Q: Which surface of the target, a restriction endonuclease, does this minibinder cover?

A: A largely helical patch toward the C-terminus, where aromatic and aliphatic side chains lie among charged ones. All structures and binding outcomes here are computational estimates, not measurements.

Q: The target sequence is MVDIVEIYLETGDFHEAVKQSGLPTHIAHLKLIKSGCLKIQDKIQYGSRTAKLGGMAEELFQKYVPDATDANKYFKKNNPVYDFWLDGLTIDVKYSSLYKRKNGNSHHWQLRAKGNQDFIVAFLERESGSELEKPNILLIPMQFIEEQKELHISQSGRWINDFQVEPEELQPLLKDYALLRKNGLF

The 65-residue starting binder is MARDSRDDRRRAAAQLMKQLKEMRKRGGSVEEVIKAFREFLKTGNAAQFEKDLRDIIKKAEKKRR

Modelled complex:
Amino acid sequence: MVDIVEIYLETGDFHEAVKQSGLPTHIAHLKLIKSGCLKIQDKIQYGSRTAKLGGMAEELFQKYVPDATDANKYFKKNNPVYDFWLDGLTIDVKYSSLYKRKNGNSHHWQLRAKGNQDFIVAFLERESGSELEKPNILLIPMQFIEEQKELHISQSGRWINDFQVEPEELQPLLKDYALLRKNGLF
Amino acid sequence: MARDSRDDRRRAAAQLMKQLKEMRKRGGSVEEVIKAFREFLKTGNAAQFEKDLRDIIKKAEKKRR
Repeated sequence: MVDIVEIYLETGDFHEAVKQSGLPTHIAHLKLIKSGCLKIQDKIQYGSRTAKLGGMAEELFQKYVPDATDANKYFKKNNPVYDFWLDGLTIDVKYSSLYKRKNGNSHHWQLRAKGNQDFIVAFLERESGSELEKPNILLIPMQFIEEQKELHISQSGRWINDFQVEPEELQPLLKDYALLRKNGLF
Repeated sequence: MARDSRDDRRRAAAQLMKQLKEMRKRGGSVEEVIKAFREFLKTGNAAQFEKDLRDIIKKAEKKRR
């Protein structure tokens, strides 16, 4: 019985895991993508369009928050439900394309909120086709609002107005929240 | 949970983030913000929290002179 995820976690090499698994390439890709264990660069290089954009968003997050630890890099079994760790905070990074409402004048984003992460950092496509070029960025403190459902975010709605941040604000704000955590405030 | 309760928590979270941003711009005390937020968690009094944060920023502005 071949466990391609275990091979990948041991070797750290996408091609080697596919090779040792003996699985057809498309089956091996699907299993690795669904596992949640792919390193950021492997998501970008070998993932589906959705996984590629997710990996690119995680890469962009690392650029803006260099002190965060990539959780996938340090966990070989029982992959965590979050993407990053910073000073006691768990962070999930999301990307959403901009969706046009067929019968309306407004556009929106959709994010699936799962698990018990402390924060979601959402990278939202600013204009159709721009993807991660100058995205709108939200820092959402999930623990304060206890929202665990799908989020529907309109361009002029409360989520943007309440939680939009600039790239240079991300790490300082997250560190402020970590200090709040150390003081037992959440 | 009731929708009004979630809306109140979202508003408080948004206000905290706004004040953390403002404090960083003006050099205010993170410790004072922590104290004010702790009182908010005890009382649920968002209006008092907002007043406390305004006072913290005002105090920081006077020190910069």

What happens with the binder changes M17K and I34V?

A: They are predicted to be severely damaging. Met17, in the binder's first helix, rests against target Leu139, Phe163 and Tyr177, while Ile34, in the second, meets Leu180, Asn183 and Leu185. The variant has no reliable docked position. Burying a charge or shortening a hydrophobic side chain could each be responsible.

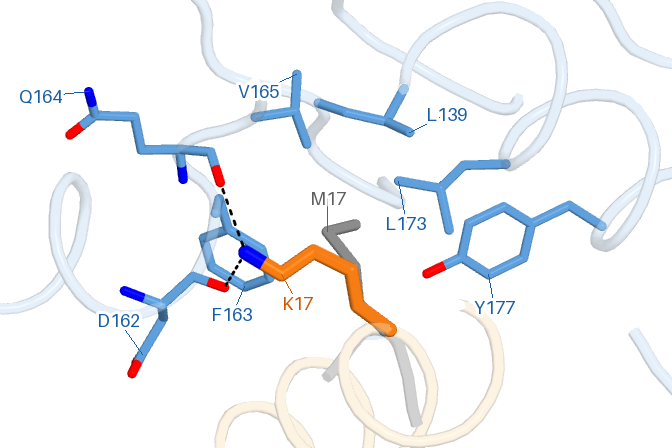
M17K near Leu139, Phe163 and Tyr177, with the old side chain gray, the new one orange and target residues blue. Throughout, dashed lines are the polar contacts of just the one model drawn; the text follows the consensus of the predictions, so the two can differ.

Q: What about D7E with L20E?

A: Affinity is expected to fall sharply. Binder Asp7 only grazes target Arg158, whereas Leu20 lies against Asp176 and Tyr177. No convincing complex emerges. Glu20 may be repelled by Asp176, although its effect is not isolated.

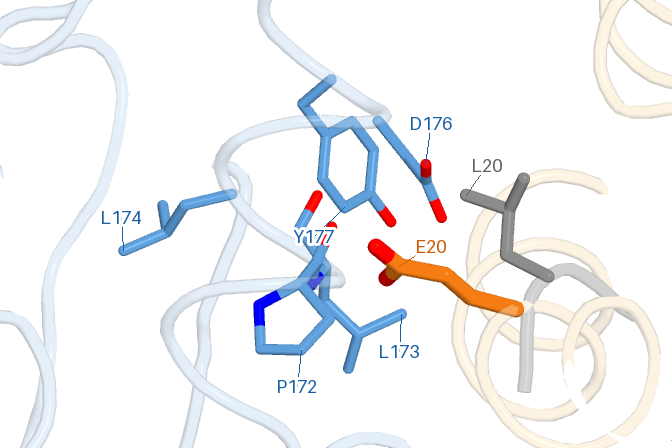
L20E near target Asp176 and Tyr177.

Q: And R9E?

A: It is predicted to be tolerated, with no clear gain, so the parent sequence stays. Either side chain leans on target Phe144, suggesting that this contact does not depend on charge.

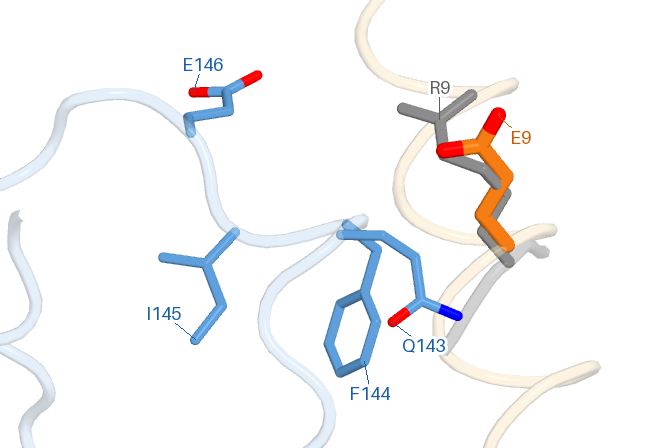
R9E near target Phe144 and Glu146.

Q: How does K21A fare?

A: It is far less likely to bind, by the model. Binder Lys21 forms a salt bridge with target Glu169, hydrogen-bonds to the Gln164 backbone and touches Leu173. Alanine is probably too short to replace these contacts, and the binder finds no dependable placement.

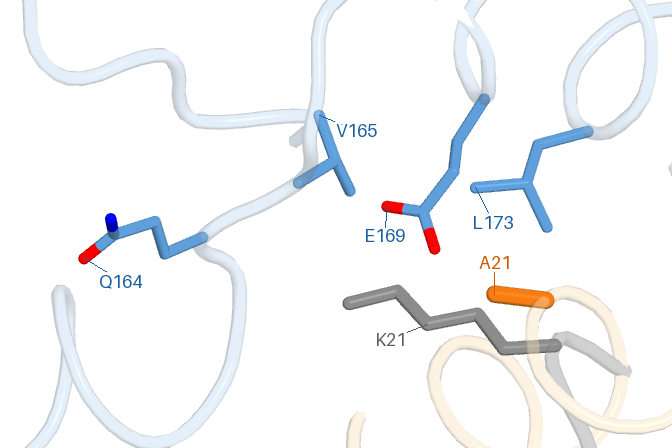
K21A near target Gln164, Glu169 and Leu173.

Q: What does I34F do?

A: It is predicted to be highly advantageous and enters the parent sequence. Like isoleucine, the new ring contacts target Leu180 and Leu185, but it also reaches Phe144 and Phe186. It seems to fill this hydrophobic site more completely, with aromatic neighbours to nestle against.

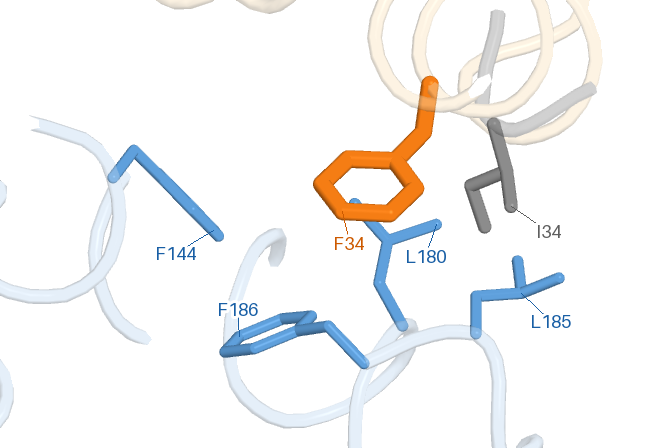
I34F among target Phe144, Leu180, Leu185 and Phe186.

Q: Suppose F34M is combined with K35M?

A: The pair is expected to reduce affinity. Binder Met34 keeps the other neighbours of Phe34 but loses target Phe144, while position 35 touches Leu185 either way. The missing ring is a plausible cause, though the changes are not separated.

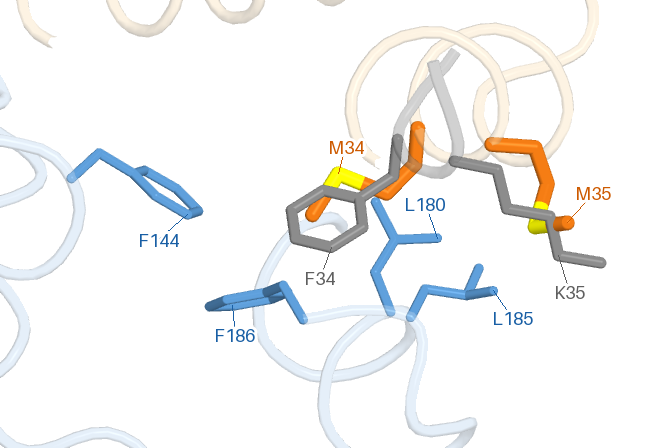
F34M and K35M near target Phe144, Leu180, Leu185 and Phe186.

Q: And L20F with K21E?

A: Binding becomes much less likely, by the model. In the parent sequence, Leu20 touches target Tyr177 and Lys21 pairs with Glu169. The variant cannot be placed with confidence. Glu21 would face a like charge, and Phe20 might crowd its site.

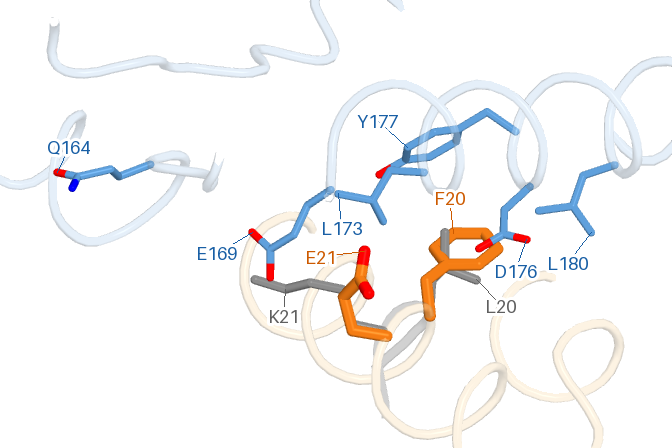
L20F and K21E near target Glu169, Leu173 and Tyr177.

Q: What comes of R10W?

A: It is predicted to be damaging. Binder Arg10 lies along target Arg158, Trp159 and Phe163 and forms a salt bridge with Asp162. Tryptophan keeps those neighbours and adds Ile145, but offers Asp162 only a hydrogen bond. The charge pair appears to be worth more than the added bulk.

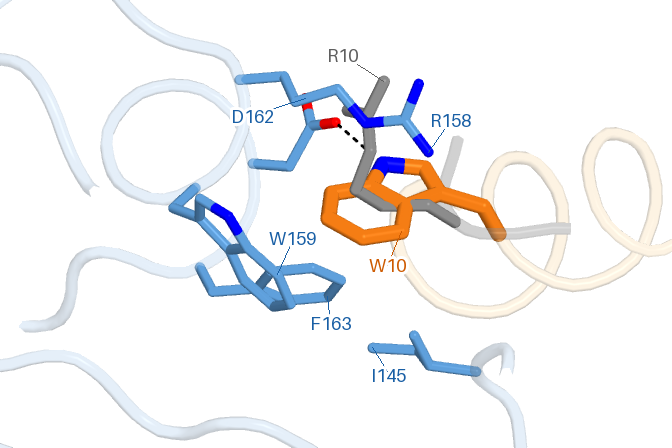
R10W near target Arg158, Trp159, Asp162 and Phe163.

Q: How about R6P and A47K?

A: A large loss of affinity is expected. Proline still touches target Glu146 but gives up Arg6's salt bridge to it, and may disturb the first helix. Position 47, in the binder's third helix, makes no lasting target contact as either residue. Binder Phe34 also loses target Phe144 and Phe186. Neither change can be singled out.

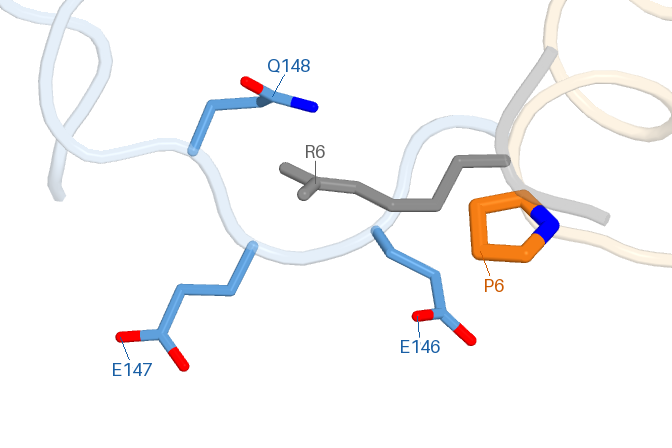
R6P near target Glu146.

Q: What is the effect of L20Q?

A: The variant is less likely to bind, by the model. Binder Gln20 keeps leucine's contact with target Tyr177 and adds hydrogen bonds to Asp176, Tyr177 and the Leu173 backbone. However, binder Met17 loses Leu173 and Tyr177. The new bonds may not repay the cost of taking a polar group out of water.

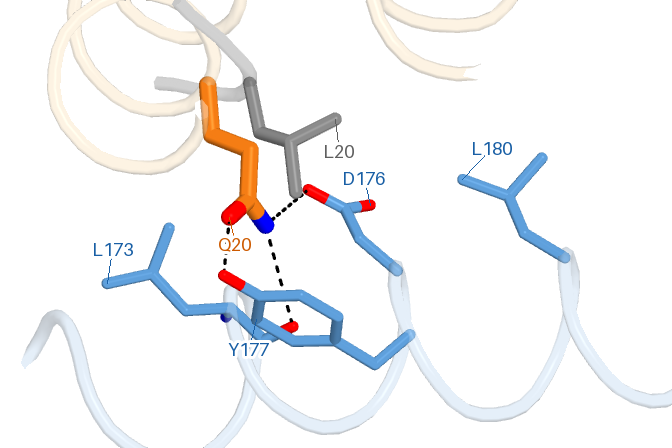
L20Q near target Leu173, Asp176 and Tyr177.

Q: And D7E together with K21I?

A: This is predicted to be advantageous, and both changes join the parent sequence. Binder Glu7 preserves the salt bridge that Asp7 makes with target Arg158 in the I34F design. Ile21 gives up lysine's salt bridge but still lies against Glu169 and Leu173, and binder Lys18 gains a hydrogen bond to the target's Asn161 backbone. Considering K21A, position 21 may need nonpolar bulk more than charge, though the gain belongs to the pair.

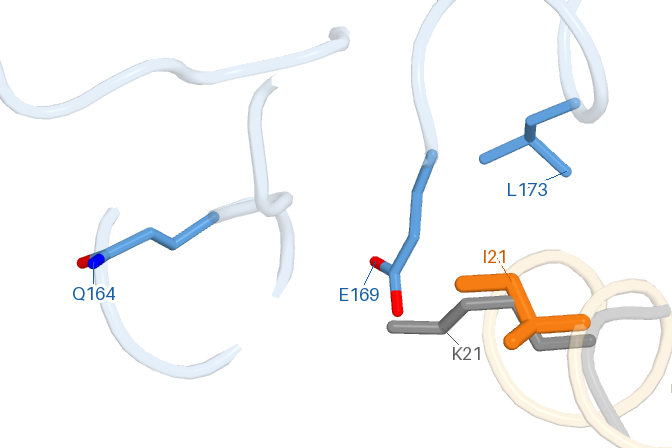
K21I near target Glu169 and Leu173.

Q: What happens with R6P plus R10W?

A: Together they are expected to reduce affinity. Position 6 stays against target Glu146, while Trp10 again trades the Asp162 salt bridge for a hydrogen bond. Binder Arg9 and Leu16 also lose target Phe144, hinting at a shift in the first helix.

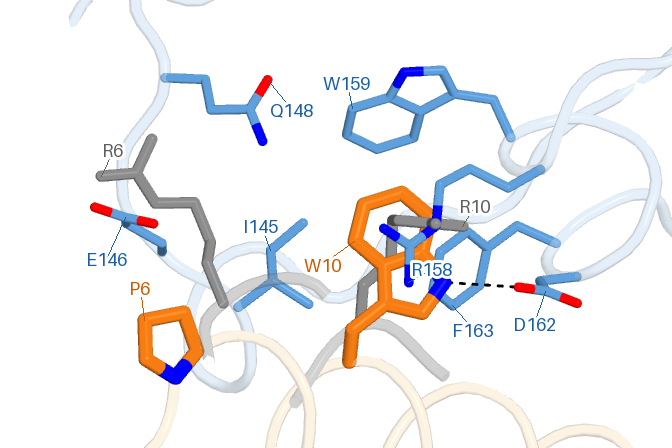
R6P and R10W near target Glu146, Arg158 and Asp162.

Q: What about A12F?

A: The prediction is that it is very damaging. Binder Ala12 has no persistent target contact, whereas phenylalanine reaches Phe144. Meanwhile, binder Arg9 loses target Phe144 and Ile145, and Arg6 loses Glu146. The ring may displace its neighbours instead of filling empty space.

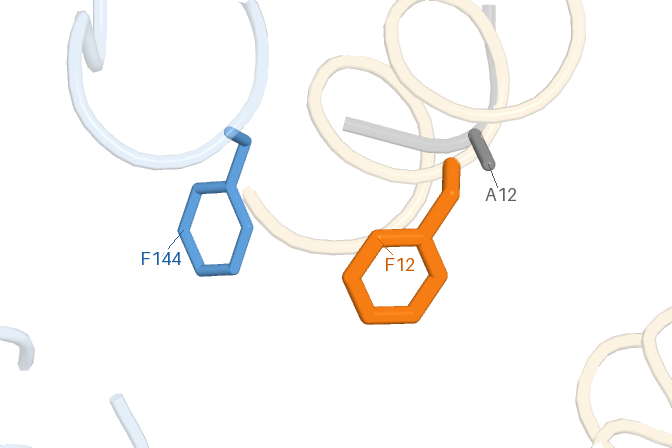
A12F beside target Phe144.

Q: How does R24L turn out?

A: By the model, it is far less likely to bind. Binder Arg24 rests on target Pro172 and forms a salt bridge with Asp176. Leucine cannot supply that charge pairing, which may explain why no trustworthy arrangement is found.

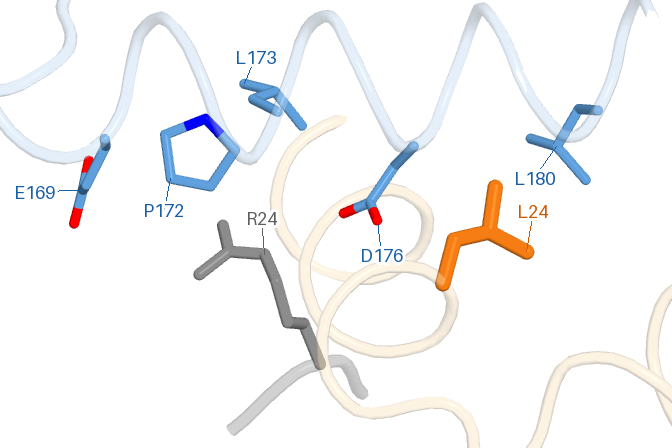
R24L near target Pro172 and Asp176.

Q: And R10W alone, in the current parent sequence?

A: Lower affinity is expected here too. Tryptophan retains contact with target Arg158, Trp159 and Phe163, but a hydrogen bond replaces the Asp162 salt bridge. Arginine seems to suit this site despite the like charge of Arg158.

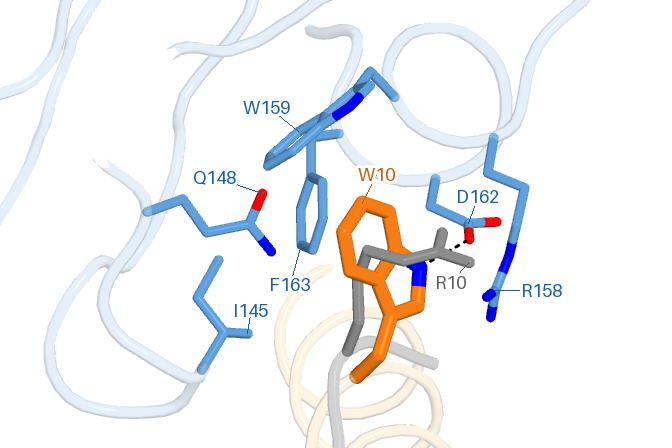
R10W near target Arg158, Trp159, Asp162 and Phe163.

Q: What do K18S and F37L do?

A: They are predicted to be strongly damaging. Binder Lys18 reaches target Asp162 and the Asn161 backbone, while serine holds neither. In the second helix, Phe37 touches target Phe144, but leucine meets Leu180 and Leu185 instead. Either loss could matter.

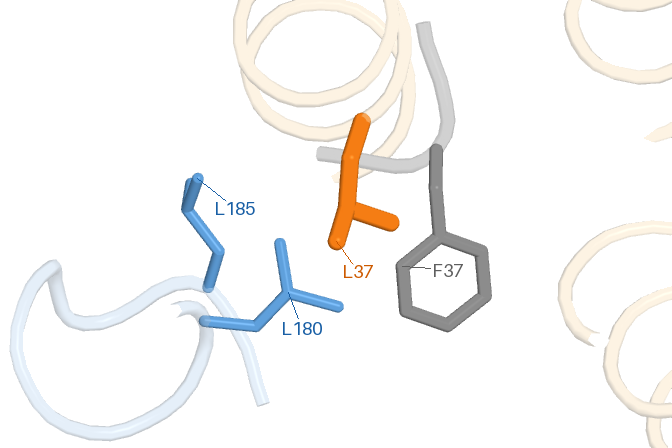
F37L near target Leu180 and Leu185.

Q: And R9W?

A: It makes binding less likely, by the model. In this parent sequence, Arg9 touches target Phe144 and Ile145 and forms a salt bridge with Glu146. Tryptophan keeps only Phe144, and binder Leu16 loses that ring. Since glutamate is tolerated here in the starting design, bulk may matter as well as the lost charge.

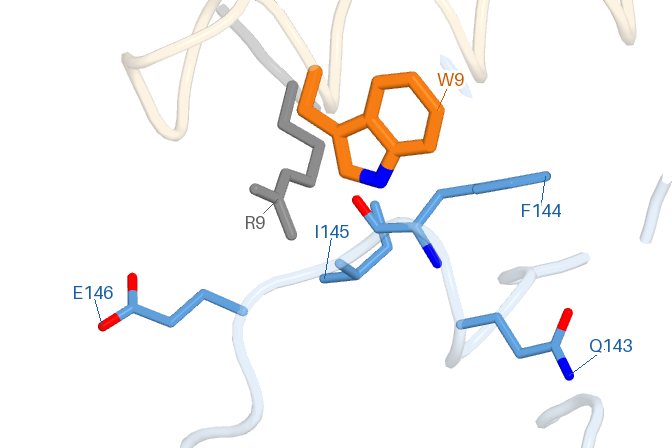
R9W near target Phe144, Ile145 and Glu146.

Q: Which design is best overall?

A: The one carrying D7E, K21I and I34F, which is far more likely to bind than the starting design, by the model, and has a confidently predicted interface.

Its sequence is MARDSREDRRRAAAQLMKQLIEMRKRGGSVEEVFKAFREFLKTGNAAQFEKDLRDIIKKAEKKRR

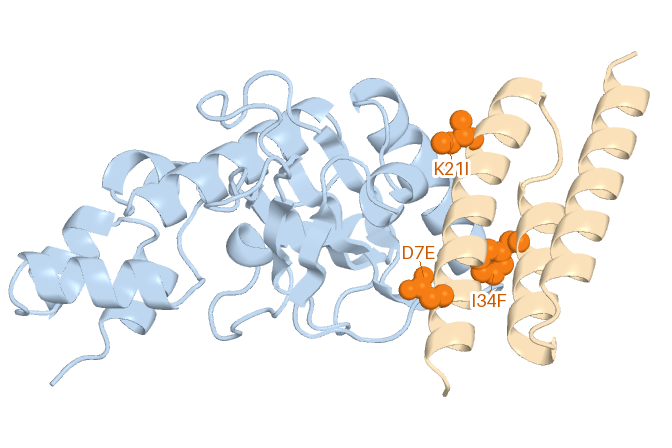
The final complex, with the target pale blue, the binder pale orange and the side chains that differ from the start as orange spheres.

Q: What does this target want from a binder?

A: The predictions favor a hydrophobic centre flanked by matched charges. The clearest preference is for phenylalanine at binder position 34, among target Phe144, Leu180, Leu185 and Phe186. Leu20 suits the surface around target Tyr177, and position 21 seems to need a substantial side chain against Leu173. Binder Arg10 and Arg24 are favored opposite target Asp162 and Asp176. Binder Glu7, Met17, Lys18, Ile21 and Phe37 also appear worth keeping, though their support comes from paired changes.

The predictions argue against large aromatics at binder positions 9, 10 and 12, glutamine at 20, alanine at 21 and leucine at 24. Less certainly, they discourage proline at 6, lysine at 17 and glutamate at 20 or 21. An added contact appears to help only when it spares the interactions around it.